Student: The target is the archaeal ribonuclease VapC: MKKLIDTSALVENLRRGVLEEGALSVITLIEVLRGVSEGKRESVKSLLEESYAILGIDNRVVLAYCELYSELRKRGELVPDADLLVAATALAHGLTLVTKDRHFERLEKYGLKLELRS

The starting design is a 67-residue minibinder: NDGLTPEERRRADRRVVRFAATLYRFAALHGYEAAMRRLAGDVIALARRRDPALLEQFEREVAKGEQ

Predicted complex (target, then binder):
């Protein structure tokens, strides 16, 4: 397992039927499920858990988040917390973040490995 | 050749088919018809290349979500 797939890339893959192995942050799981009707949430959650490794916010992610937040605050470069938690998850697990969002490019200087999709 | 034993390859193929069936059911829930066609097509191609039983597996796995 080498990839952390964010919401933007995941949704694209799901719409196209693309089989891409990887992990999801629990943040991505939440973002997908909150956009699904209440009656479908348990089914969609089960499908995603069956298909992907789900990575929570464990101690390593917490520490990576705090370090990244501190550096970004010092430079006036703060990003939304959801993005920062996803990036911290990728950093903590040594994964390449797969995303369509160019906003993650500024995090490469802090060690984020990035695969940007169009 | 990917360096897998024949049994390891069969397990990997069955895992791919289960993944495809899971995503097919997701696509069906959301009306993603292009995704459904791609996933079914990928399984058909794999079954033709490796083992026709893989298509039977896919059909069984997809049908589970209908009950």

How does it sit?

Tutor: All structures and outcomes here are computed, not measured. On the binder's first helix, Phe19, Ala20 and Leu23 gather around Leu19 in a target loop, while Thr22, Arg25 and Phe26 meet the target helix bearing Leu47. The binder's loop and second helix cover the target from Leu14 to Leu19.

Student: How does the binder mutation F26I fare against this template?

Tutor: It is predicted to fare better, and becomes the template. Phe26 touches target Leu14, Val44 and Leu47; isoleucine trades Val44 for Leu48. A compact, branched side chain probably fits these leucines better than a ring.

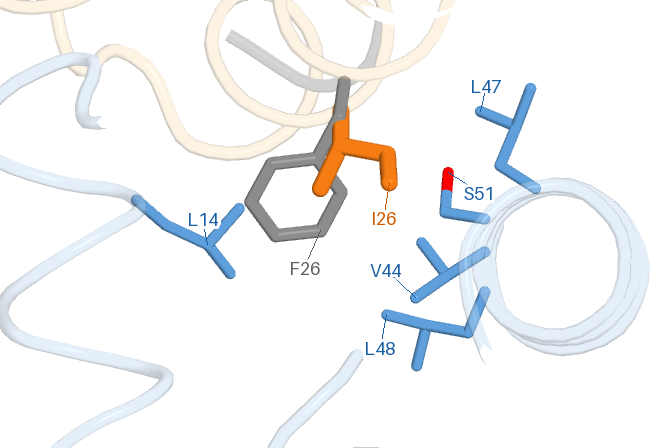
F26I beside target Leu14, Val44, Leu47 and Leu48, with the old side chain gray, the new orange and target residues blue. Dashes in these pictures mark polar contacts in a single prediction; some don't hold up in repeat predictions, and the text doesn't count them.

Student: After T22L, does the binder attach better?

Tutor: Yes, far better in the prediction, and the mutation is kept. Thr22 lies against target Leu47, Leu22 against Glu50. Binder Arg18 gains a salt bridge to that glutamate, and binder Leu29 settles against target Lys40 and Val44. Leucine favors helices more than threonine does, which may help seat this stretch.

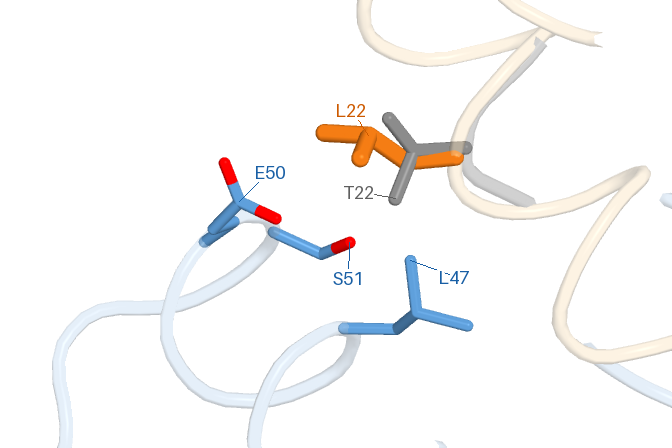
T22L beside target Leu47, Glu50 and Ser51.

Student: Does H30L+Y32W outperform the template?

Tutor: It is predicted to, and both mutations carry forward. Position 30, ending the first helix, shifts from target Val44 to Val36, a plausible nonpolar partner for leucine. In the loop, Trp32 keeps tyrosine's contacts with target Leu14 and Arg15. Binder Arg15 also gains a salt bridge to target Glu21. Neither mutation can take sole credit.

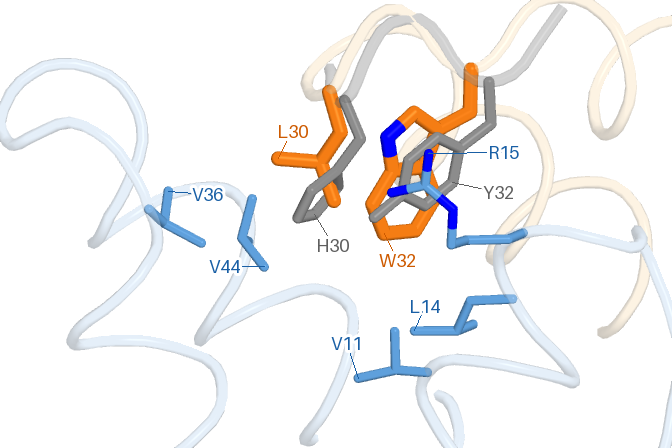
H30L+Y32W beside target Leu14, Arg15, Val36 and Val44.

Student: How does I26W fare?

Tutor: Far worse by prediction, so Ile26 stays. Tryptophan adds target Leu14 and Val44 and a hydrogen bond to Ser51, but binder Phe19 loses target Leu19, Glu20 and Ser51. The bulky ring seems to gain its contacts at Phe19's expense.

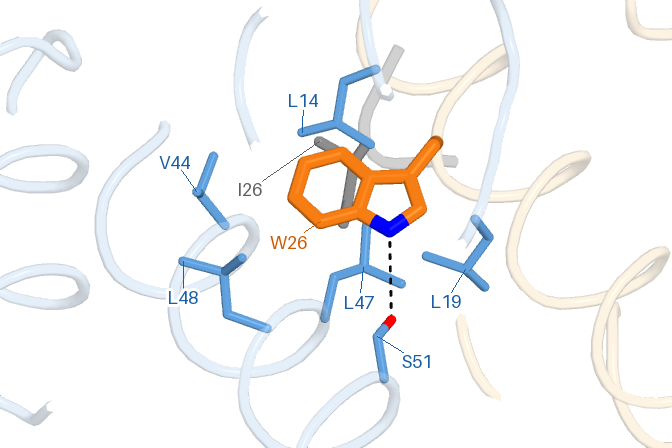
I26W beside target Leu14, Val44, Leu47, Leu48 and Ser51.

Student: Does the F19M+L22I mutant attach better?

Tutor: No, it is expected to attach less well. Met19 keeps target Glu20, Glu21 and Tyr52 but loses Leu19 and Ser51, while position 22 exchanges target Ser51 for Leu47. Losing the broad ring could matter, as could isoleucine's branching near the backbone.

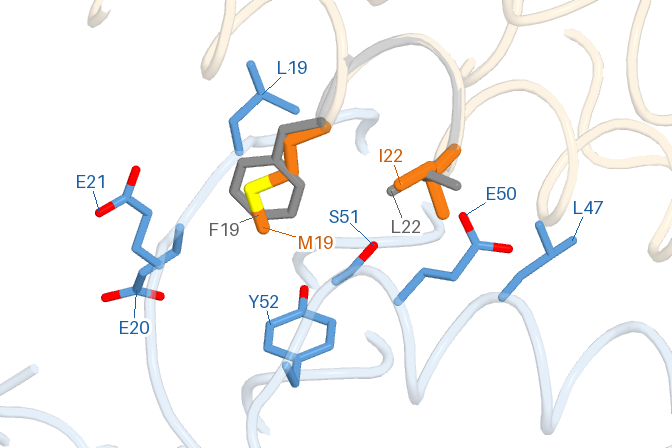
F19M+L22I beside target Leu19, Leu47, Ser51 and Tyr52.

Student: Does R15K outperform the template?

Tutor: No, predicted performance is on par, and binder Arg15 stays. Its salt bridge from the first helix to target Glu21 disappears, and lysine finds no lasting partner, so that bridge looks dispensable.

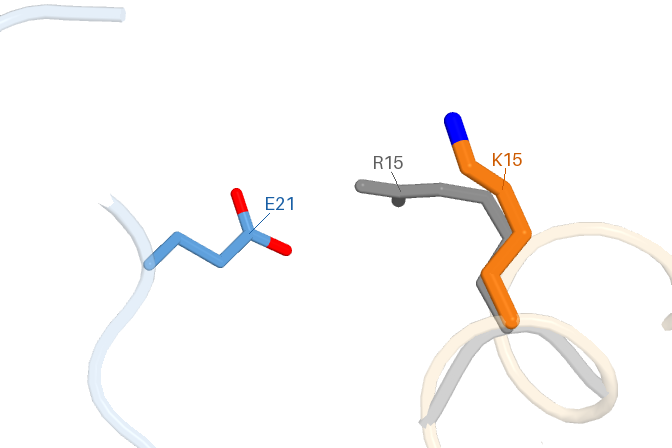
R15K beside target Glu21.

Student: How does I26V+R38I fare?

Tutor: It is predicted to fare far worse. In the template, Ile26 meets target Leu47 and Leu48, and Arg38, on the second helix, meets target Gly17. The mutant cannot be placed reliably, so contacts cannot explain the drop or single out either mutation.

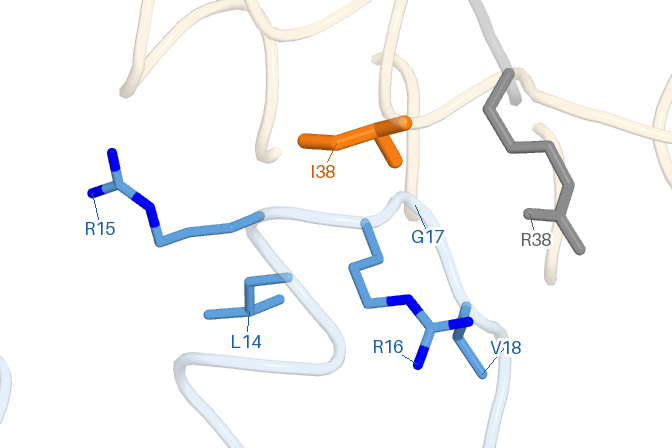
R38I laid onto the template's pose, beside target Arg15, Arg16 and Gly17.

Student: After F19A+L22I, does the binder attach better?

Tutor: No, modelled attachment is far weaker. Ala19 only grazes target Leu19, giving up Glu20, Glu21, Ser51 and Tyr52, while Ile22 again meets target Leu47 and Glu50. Since F19M+L22I shares that isoleucine, the steeper fall points to a need for bulk at position 19.

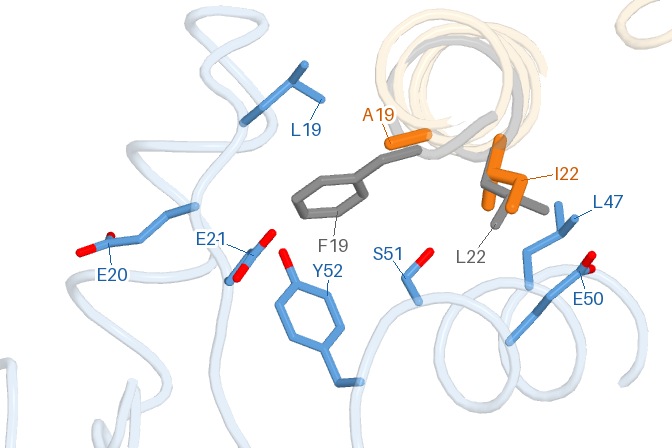
F19A+L22I beside target Leu19, Glu21, Glu50 and Tyr52.

Student: Does V16Y+W32Y outperform the template?

Tutor: No, it is computed to be on par, and neither is kept. On the first helix, Tyr16 rests against target Leu19, which valine only brushes. Tyr32 holds target Leu14 and Arg15 as tryptophan does, so either ring seems adequate.

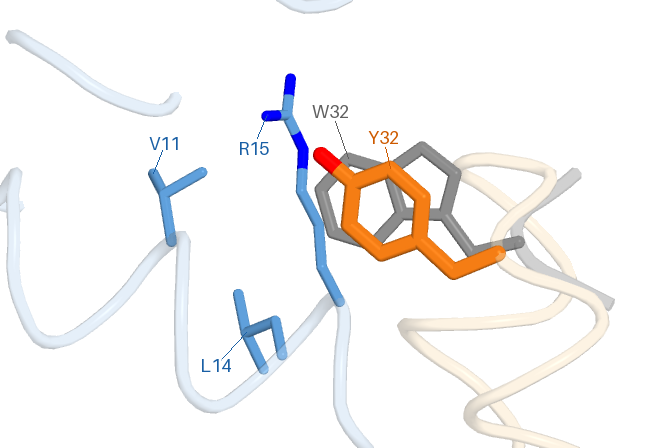
W32Y beside target Val11, Leu14 and Arg15.

Student: How does D42I fare?

Tutor: About equally in the prediction, so the template stands. Asp42, on the second helix, hardly reaches target Gly17, whereas isoleucine leans on target Leu19. That nonpolar pairing brings no clear benefit, perhaps because other binder residues already cover this leucine.

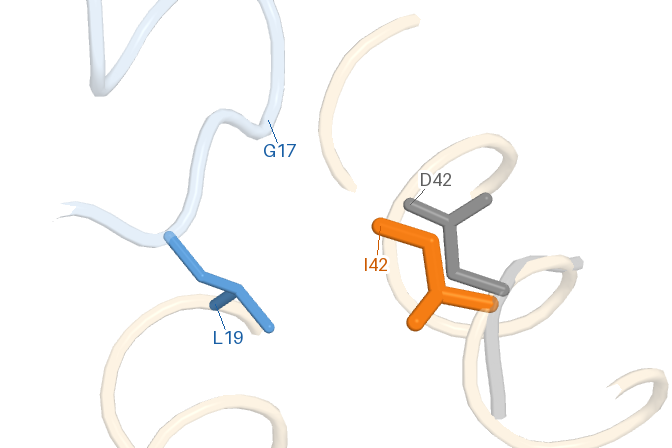
D42I beside target Gly17 and Leu19.

Student: Does the W32Y+A35F mutant attach better?

Tutor: No, it is expected to attach far less well. On the second helix, Ala35 touches target Arg15, and phenylalanine adds Leu14. Meanwhile position 32 loses target Arg15, and binder Leu30 loses target Val36. As Tyr32 is tolerated alongside V16Y, crowding by Phe35 is the likelier cause, though it is not isolated.

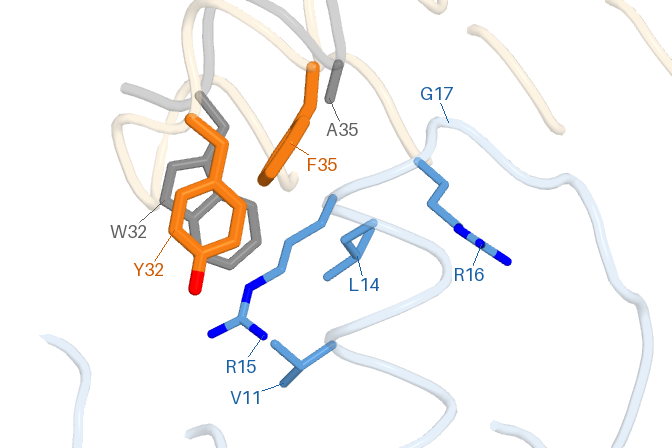
W32Y+A35F beside target Leu14, Arg15 and Arg16.

Student: Does D42T outperform the template?

Tutor: No, predicted binding is on par, and Asp42 stays. A glancing contact with target Gly17 becomes an equally faint one with Leu19. With charged, polar and nonpolar residues performing alike, this position appears peripheral.

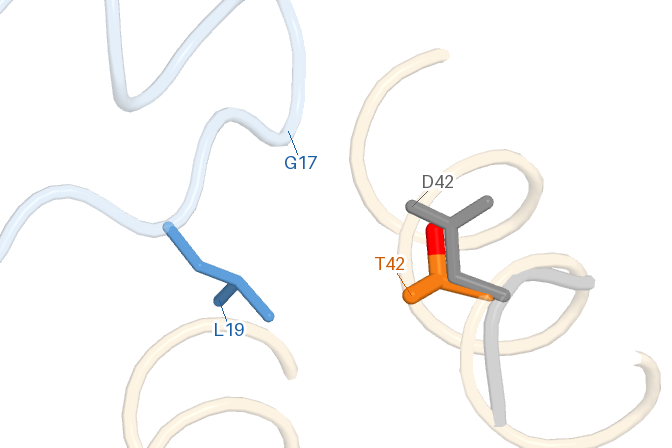
D42T beside target Gly17 and Leu19.

Student: How does R25Y+R38Q fare?

Tutor: Far worse, as modelled. Arg25 lies along target Leu47, but tyrosine makes no stable contact, and binder Leu22 loses target Ser51. Gln38 preserves arginine's contact with target Gly17. That casts suspicion on position 25, although both mutations remove positive charge and either could contribute.

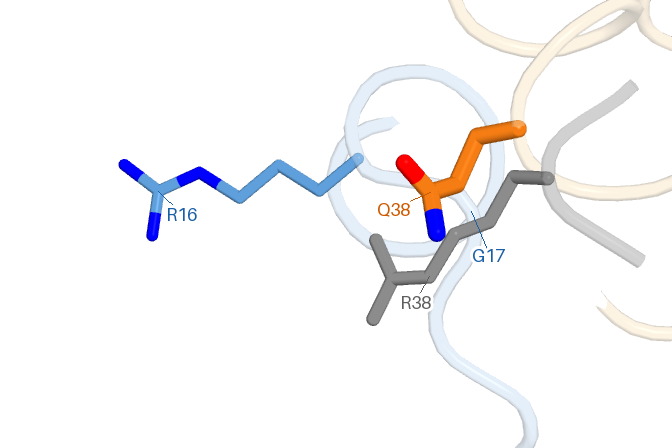
R38Q beside target Arg16 and Gly17.

Student: After A35W, does the binder attach better?

Tutor: No, predicted attachment is far weaker. Ala35 sits against target Arg15, while the mutant has no dependable placement to inspect. Together with the Phe35 mutant, this suggests there is too little room for a ring.

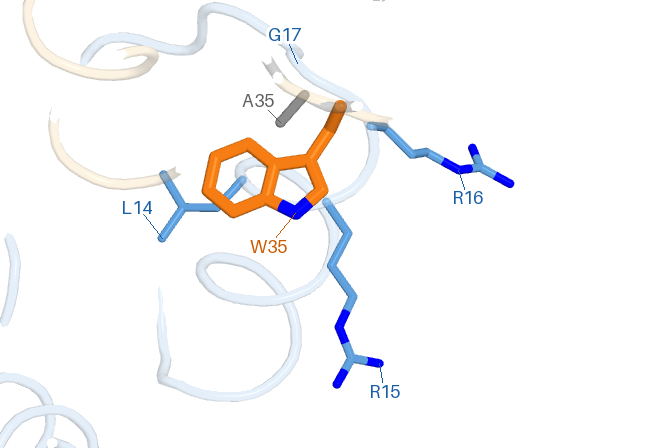
A35W beside target Leu14, Arg15, Arg16 and Gly17.

Student: Does W32L outperform the template?

Tutor: No, it is computed to be on par, so Trp32 stays. Leucine still reaches target Leu14 and Arg15, suggesting that this loop position can supply its nonpolar surface without being aromatic.

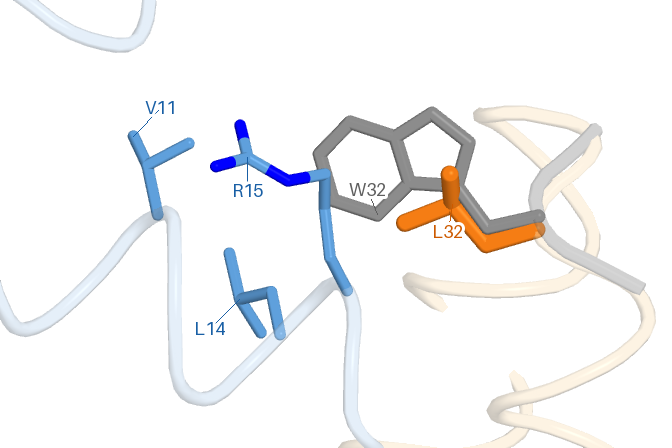
W32L beside target Val11, Leu14 and Arg15.

Student: How does L23M fare?

Tutor: About equally by prediction, and Leu23 stays. Methionine keeps target Leu14 and Leu19 and extends to Tyr52. Either hydrophobic side chain seems to fill this space adequately.

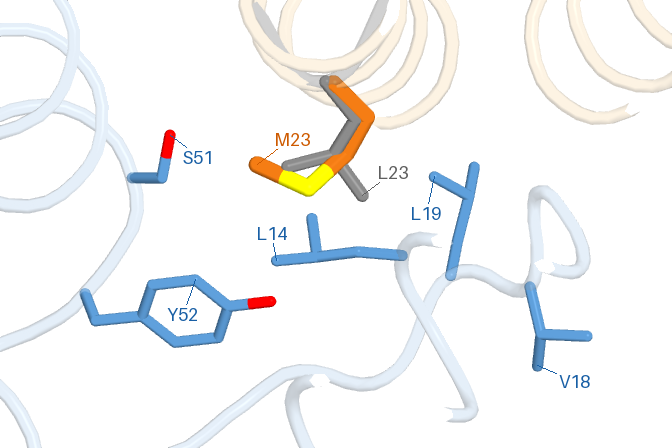
L23M beside target Leu14, Leu19 and Tyr52.

Student: Which design is best overall?

Tutor: The template carrying T22L+F26I+H30L+Y32W, predicted to bind far better than the start: NDGLTPEERRRADRRVVRFAALLYRIAALLGWEAAMRRLAGDVIALARRRDPALLEQFEREVAKGEQ

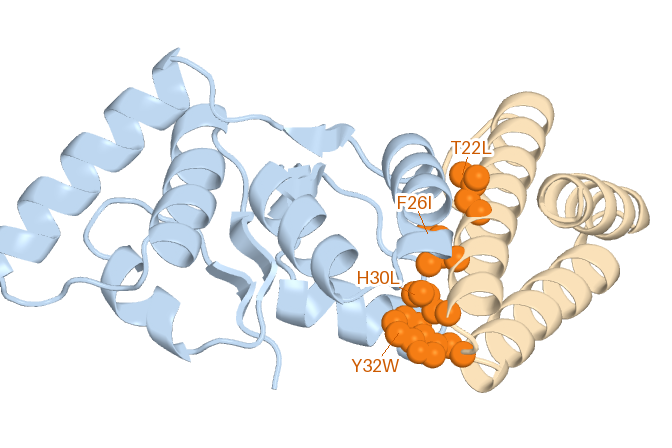
The final complex, with the target pale blue, the binder pale orange and side chains that differ from the start as orange spheres.

Student: What does this target want from a binder?

Tutor: The predictions favor a nonpolar helical face spanning the target's Leu19 loop and Leu47 helix. On the binder, that means a broad ring at Phe19, leucine at 22, leucine or methionine at 23, and medium-sized isoleucine at 26. Leu30 and Trp32 are favored as a pair, though position 32 also accepts leucine and apparently tyrosine. Ala35 is best left small, and Arg25 and Arg38 are safest retained, while positions 15 and 42 tolerate the changes tried.

The predictions argue against shrinking position 19, placing tryptophan at 26 or putting a ring at 35. Added contacts alone are a poor guide, especially when they cost existing ones.